Designing a minibinder against GTP cyclohydrolase 1

The target is GTP cyclohydrolase 1 from Actinomycetota.

Target sequence: MVAGLAELLSCPAWEFTTFPNREGQHELVLARDVPFTSLCAHHLLPFSGTAHVGVIPGQRIAGLSKLARTVETFAARMQVQEELGQQIATFLEERLECRGVGVVLTAEHLCMTRRGVRALGSDTVTIACRGALRDDPAARAEFLQLAVPQVRRAA

Starting minibinder sequence: DREERVTQTLHTYAKNILRYAERGDKRRALRYYRYFIRELRENGYEDKIEINREFYEPIIDAVQ

Co-folded model of the target and the binder:
């Protein structure tokens, strides 16, 4: 069943619009610190965090606001954090035909404590990469340095 | 469709509970909490109510 009237009236309408990469730019484009809230698929408890989404342009590009809206769209489902990241990466790779995609999600999970006590201050980081950001060690390292907060080694 | 719509509604309510609690607006946080619990009950998620009550009520009670 394609959209009915009631579904049209209730559906948040947006399209993932892309444009040709007329300037031929190949540098990493990174949307950092995109906030998200999702629902844990097991208990429907919320988990919240930030996403960092990197794209190495190919033939098509999208505005940075579209990267953030993609995160928000997939987060508005029942999710497991790793699957959320993979879904975002797959969607962007397919729609942008890009050379690489990287998605880093950092979130606090209040429903994951084994003893019913929340692990305050802890977070979970998941990484989903495609193309050059998966396969080229230098490109991957550059992306992760920009997306994953550096932990100071010498306090 | 229907499950997707319910999920988006639950998601919206959950975000509003947390947002209004963070802002110190206990009244609106309680309003969206009641909507969230009702949505769970009406859509076959009754087994999720207890754990969600245990999560949200202390947060809301701590407001102001």
């Amino acid at each position: 069943m394609v959209a009915g009237l009631a579904e049209l009236l209730s559906c948040p309408a947006w399209e993932f619009t892309t444009f040709p990469n007329r300037e031929g730019q190949h540098e990493l484009v990174l949307a950092r610190d995109v906030p998200f809230t999702s629902l844990c698929a097991h208990h429907l408890l919320p988990f919240s965090g930030t996403a960092h989404v990197g794209v190495i342009p190919g033939q098509r590009i999208a505005g940075l606001s579209k990267l953030a809206r993609t995160v928000e769209t997939f987060a508005a489902r029942m999710q497991v954090q790793e699957e959320l990241g993979q879904q975002i990466a797959t969607f962007l790779e397919e729609r942008l035909e890009c050379r690489g995609v990287g998605v880093v999600l950092t979130a606090e999970h209040l429903c994951m404590t084994r003893r019913g006590v929340r692990a305050l201050g802890s977070d979970t980081v998941t990484i989903a990469c495609r193309g050059a950001l998966r396969d080229d060690p230098a490109a991957r390292a550059e992306f992760l340095q920009l997306a994953v907060p550096q932990v100071r080694r010498a306090a | 469709d229907r499950e997707e719509r319910v999920t988006q509604t639950l998601h919206t309510y959950a975000k509003n509970i947390l947002r209004y609690a963070e802002r110190g607006d206990k009244r609106r946080a309680l309003r969206y909490y009641r909507y969230f619990i009702r949505e769970l009950r009406e859509n076959g998620y009754e087994d999720k109510i207890e754990i969600n009550r245990e999560f949200y009520e202390p947060i809301i009670d701590a407001v102001q």

All structures here are computed models, and the binding effects estimated from them have not been tested by experiment.

The variant T7S/I51V leaves predicted affinity essentially unchanged. In the binder's first helix, Thr7 packs against target Arg77 and Met78, whereas serine keeps the Met78 contact and hydrogen-bonds to its backbone. In the third helix, the smaller Val51 trades target His43 and Leu45 for Arg115. Elsewhere, binder Glu4 gains a salt bridge to Arg77, and binder Lys15 leaves target Thr37. The gains and losses may cancel, and the starting design remains the parent.

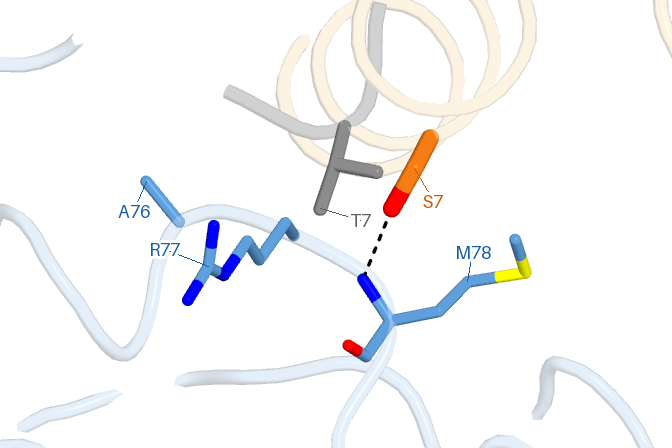
T7S is shown beside target Ala76, Arg77 and Met78, with the old side chain gray, the new one orange and target residues blue. Dashes in these pictures mark polar contacts in a single prediction; the discussion ignores those that don't recur across predictions.

With A14F/F55D, predicted affinity falls sharply, and the model cannot place the binder reliably. Ala14, in the first helix, only grazes target Leu39, while Phe55, in the third, rests on target Leu45, Pro46 and Leu110. A phenyl ring at 14 may crowd the interface, and aspartate at 55 offers a charge to a nonpolar patch. Either could be responsible.

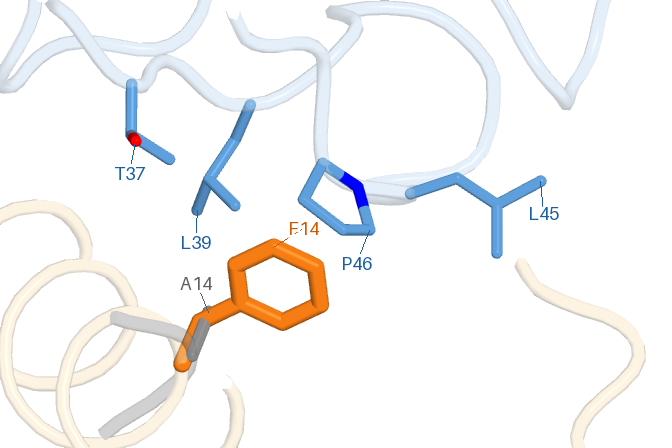
A14F is laid onto the parent's pose, near target Thr37, Leu39, Leu45 and Pro46.

K48L is predicted to bind much worse. Leucine touches target His43 and Leu44 from the third helix, just as lysine does, but the binder shifts. Despite new contacts elsewhere, binder His11 loses its hydrogen bond to the backbone of target Thr37 and its packing on Ser38. Lysine's long, flexible, charged side chain may suit this histidine-bearing edge better than a branched hydrocarbon does.

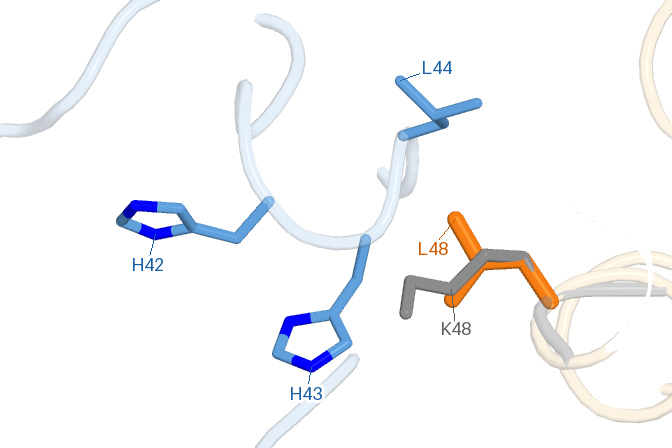
K48L is shown with target His42, His43 and Leu44, with the old binder laid onto the new pose.

The predicted effect of L18Y/Y56L is strongly negative. Both binder positions pack on target Pro46 before and after, and Tyr18 also reaches Thr37. New contacts appear elsewhere, but binder His11 comes away from target Ser38 and Leu39, and binder Lys48 from Leu44. Exchanging the aromatic and aliphatic side chains around the proline may disturb the wider fit, though their separate effects are unknown.

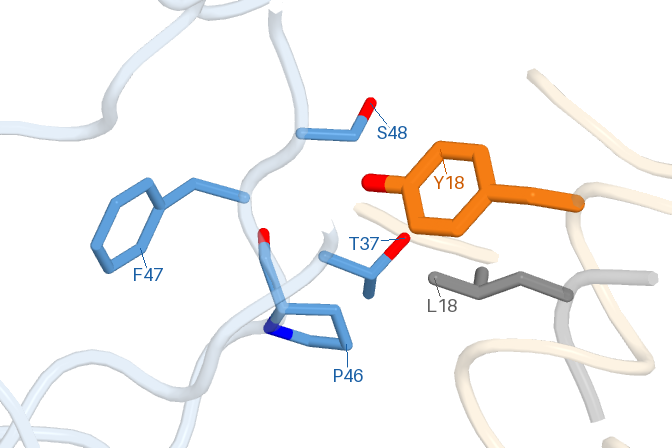
L18Y is shown near target Thr37, Pro46, Phe47 and Ser48.

F55N makes predicted affinity fall steeply, leaving no dependable model of the complex. Here the loss of binder Phe55 is isolated. A small polar amide is probably a poor replacement for a broad ring covering target Leu45, Pro46 and Leu110, even though it carries no charge.

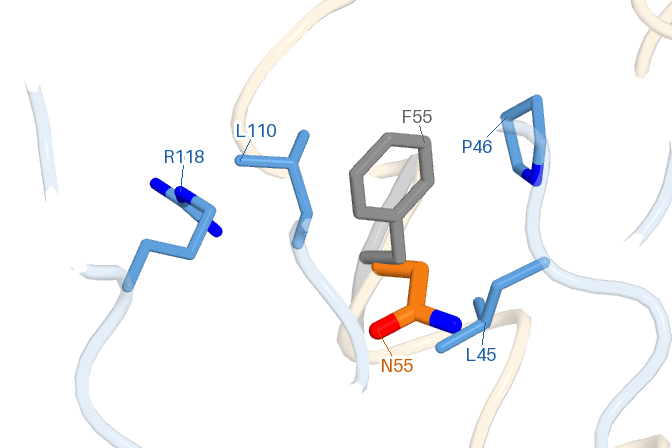
F55N is laid onto the parent's pose, near target Leu45, Pro46, Leu110 and Arg118.

With K15M, predicted affinity rises. Both side chains pack against target Thr37 from the first helix, but methionine does so without a charge, which may suit the threonine's methyl group. The binder shifts and its Glu4 forms a salt bridge with target Arg77, while its Thr7 loses contact with Arg77 and its Lys48 with Leu44. This variant becomes the parent.

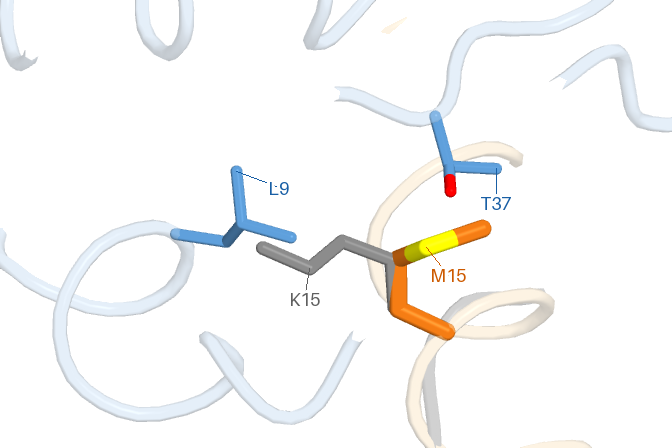
K15M is shown with target Leu9 and Thr37, with the old binder laid onto the new pose.

F55I is predicted to bind far worse than the new parent, and the binder's placement becomes uncertain. Isoleucine is hydrophobic, so nonpolar character alone seems insufficient for target Leu45, Pro46 and Leu110. Together with the asparagine result, this suggests that the patch needs the reach and flat face of phenylalanine.

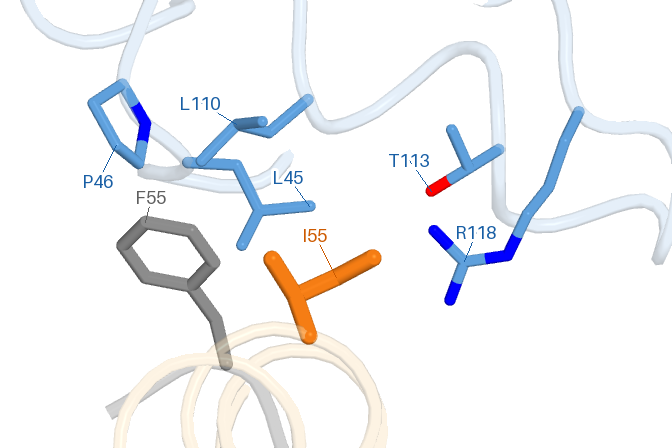
F55I is shown near target Leu45, Pro46, Leu110, Thr113 and Arg118.

For L18S, the predicted effect is large and negative, and no reliable docked arrangement emerges. Binder Leu18 lies against target Pro46, and serine is short and polar by comparison. The leucine may complete a nonpolar pocket around the proline, or support the binder's own helix.

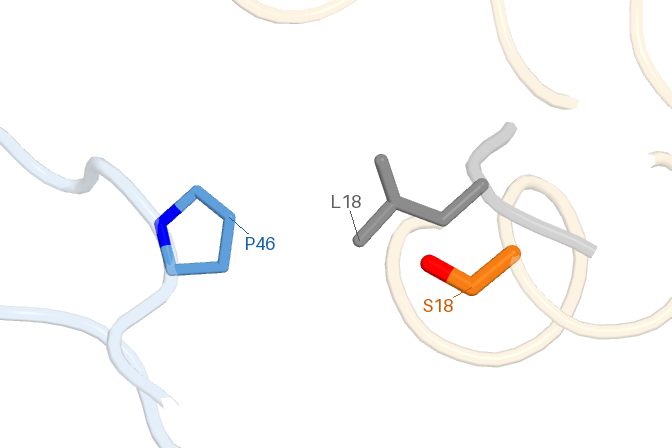
L18S is shown beside target Pro46.

E4D/R19H is predicted to bind better. Near the start of the first helix, Asp4 keeps the salt bridge that glutamate makes with target Arg77, using a shorter side chain with less flexibility to lose. Binder position 19 has no consistent target contact as either arginine or histidine. The contacts do not reveal which substitution helps, and both join K15M in the parent.

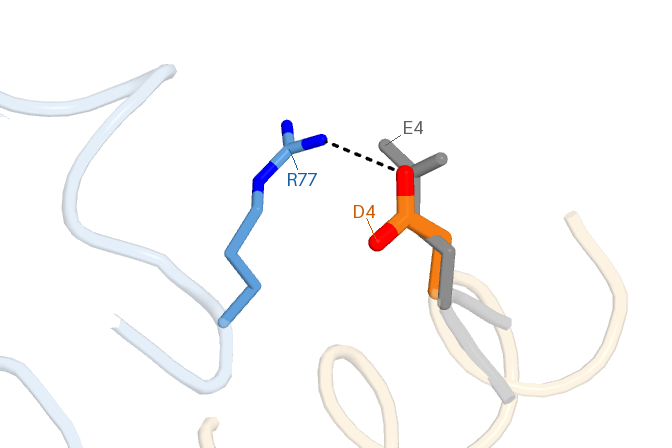
E4D is shown beside target Arg77.

Predicted affinity falls heavily with M15K, which restores the starting residue. Lysine still packs on target Thr37, and binder Thr12 and Tyr32 pick up target Leu8. However, binder Asp4 loses its salt bridge to Arg77, Thr7 its hydrogen bond to the Met78 backbone, and Lys48 its contact with target His42. Methionine is thus favored in both backgrounds, perhaps because it helps seat the whole helix.

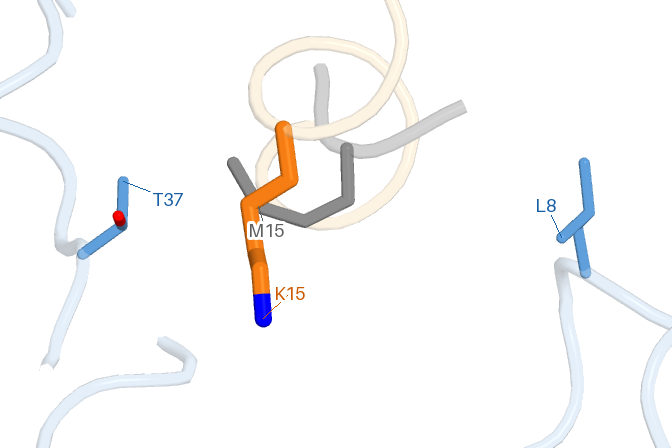
M15K is shown near target Leu8 and Thr37.

I51N has a strongly negative predicted effect. Binder Ile51 packs against target His43 and Leu45, but asparagine only brushes them. Since valine is tolerated here alongside T7S, the position appears to want a branched nonpolar side chain more than isoleucine specifically.

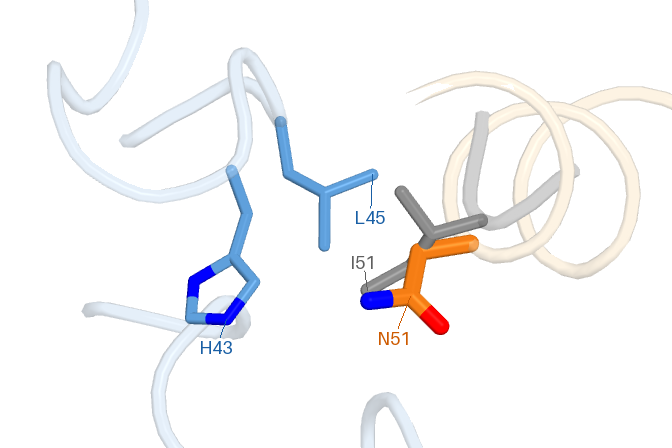
I51N is shown beside target His43 and Leu45.

Q8Y is predicted to bind worse. Gln8, in the binder's first helix, lies against target Arg77. Tyrosine instead packs on target Cys11 and Ala76 and hydrogen-bonds to the Cys11 backbone, while binder Tyr56 loses target Pro46. The new bond apparently does not make up for the lost packing, and the parent keeps glutamine.

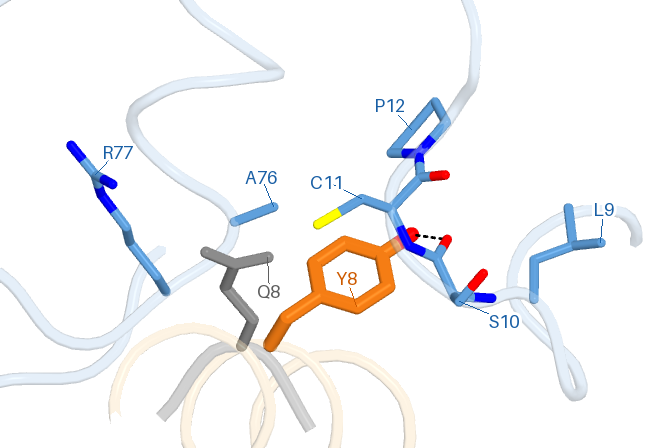
Q8Y is shown among target Leu9, Ser10, Cys11, Pro12, Ala76 and Arg77.

With K48L/N52H, predicted affinity falls a long way. Binder Lys48 touches target His42 and His43 in this parent, whereas leucine touches His43 and Leu44. Binder His52 keeps asparagine's hydrogen bond to the His43 backbone, adds one to the Leu44 backbone, and packs on Leu44 and Leu45. More contacts need not mean a better design. K48L is unfavorable alone in the starting design, so it may explain the drop, leaving the effect of His52 unresolved.

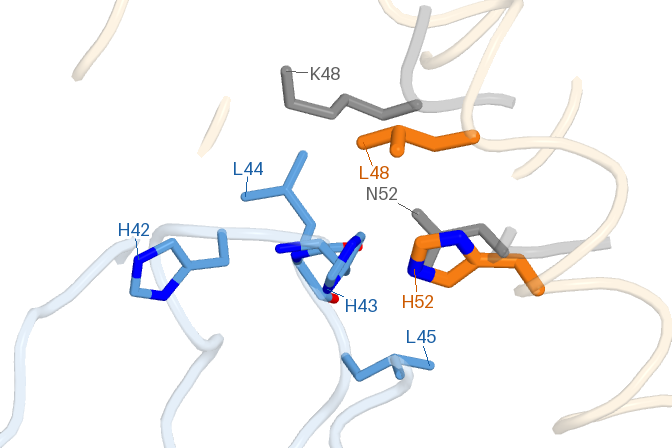
N52H and K48L are shown with target His42, His43, Leu44 and Leu45.

The variant T12I/L18P is predicted to bind much worse. Binder Thr12 packs on target Leu9, but isoleucine only skims Leu8. Binder Leu18 lightly touches target Pro46 in this parent; proline makes no lasting contact, and binder Tyr56 also loses Pro46. Proline lacks the backbone NH that helical hydrogen bonding needs, so distortion of the first helix is plausible, although T12I may contribute.

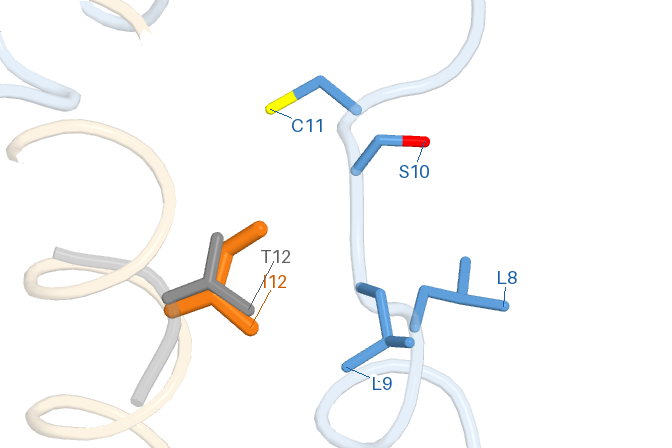
T12I is shown near target Leu8, Leu9, Ser10 and Cys11.

For L10A/K48Y, the predicted effect is sharply negative. Binder Leu10 grazes target Leu39 and Leu44, and alanine retains only the faint Leu39 contact. Binder Tyr48 keeps target His42 and His43, adds Leu44 and hydrogen-bonds to the Ala41 backbone. These contacts do not explain the decline. Losing lysine may again matter, or trimming Leu10 may loosen the binder's own packing.

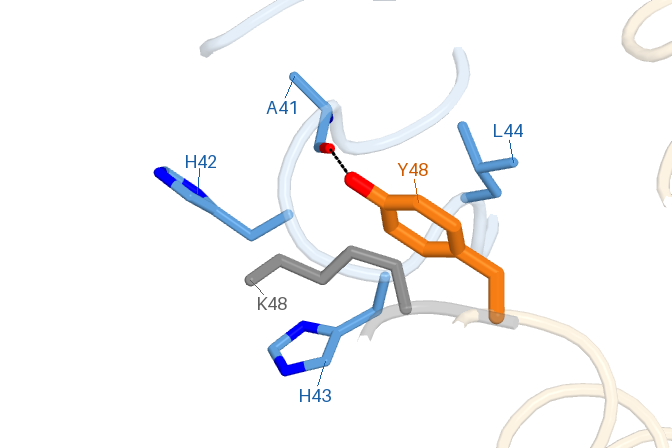
K48Y is shown with target Ala41, His42, His43 and Leu44.

T7F/H19R makes predicted affinity fall steeply. In this parent, binder Thr7 packs on target Arg77 and Met78 and hydrogen-bonds to the Met78 backbone. Phenylalanine has no hydroxyl and keeps only the Met78 packing. The binder shifts, losing the salt bridge from its Asp4 to Arg77 and the contact from its Tyr56 to Pro46. Position 19 still makes no regular target contact, which points toward the bulky Phe7, though the substitutions are not separated.

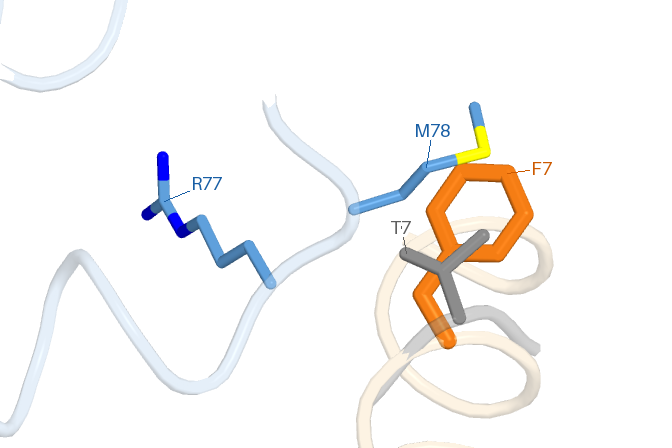
T7F is shown beside target Arg77 and Met78.

The best design overall carries E4D/K15M/R19H. It is predicted to bind far better than the starting design, and its interface is modeled with confidence.

Final sequence: DREDRVTQTLHTYAMNILHYAERGDKRRALRYYRYFIRELRENGYEDKIEINREFYEPIIDAVQ

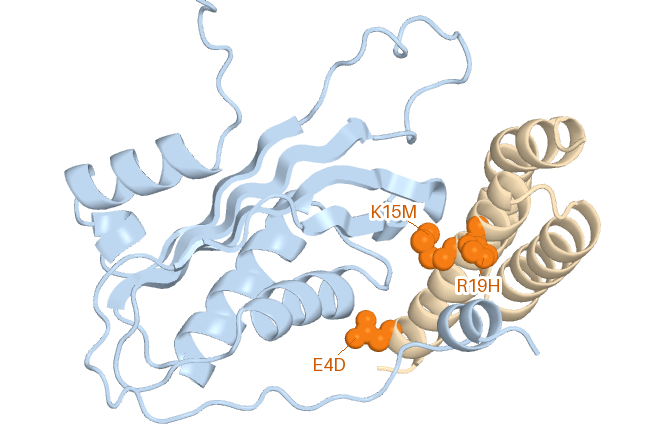
The whole final complex is shown with the target pale blue, the binder pale orange and the side chains that differ from the start as orange spheres.

Against this target, the predictions favor an interface carried by the binder's first and third helices. On the first, they favor an acidic residue at 4 for target Arg77, a small hydroxyl side chain at 7 for the Met78 backbone, and glutamine over tyrosine at 8. Uncharged methionine at 15 suits target Thr37, and leucine at 18 suits Pro46. Binder His11, never varied, hydrogen-bonds to the Thr37 backbone and packs on Ser38, Leu39 and Ala76.

On the third helix, the predictions favor lysine at 48 beside target His42 and His43, a branched nonpolar residue at 51, and phenylalanine at 55 over Leu45, Pro46 and Leu110. Binder Asn52 bonds to the His43 backbone, and Tyr56 rests on Pro46. The models argue against small polar residues at 18, 51 and 55, leucine at 48 and isoleucine at 55, and less directly against proline within the first helix or bulky rings at 7 and 14.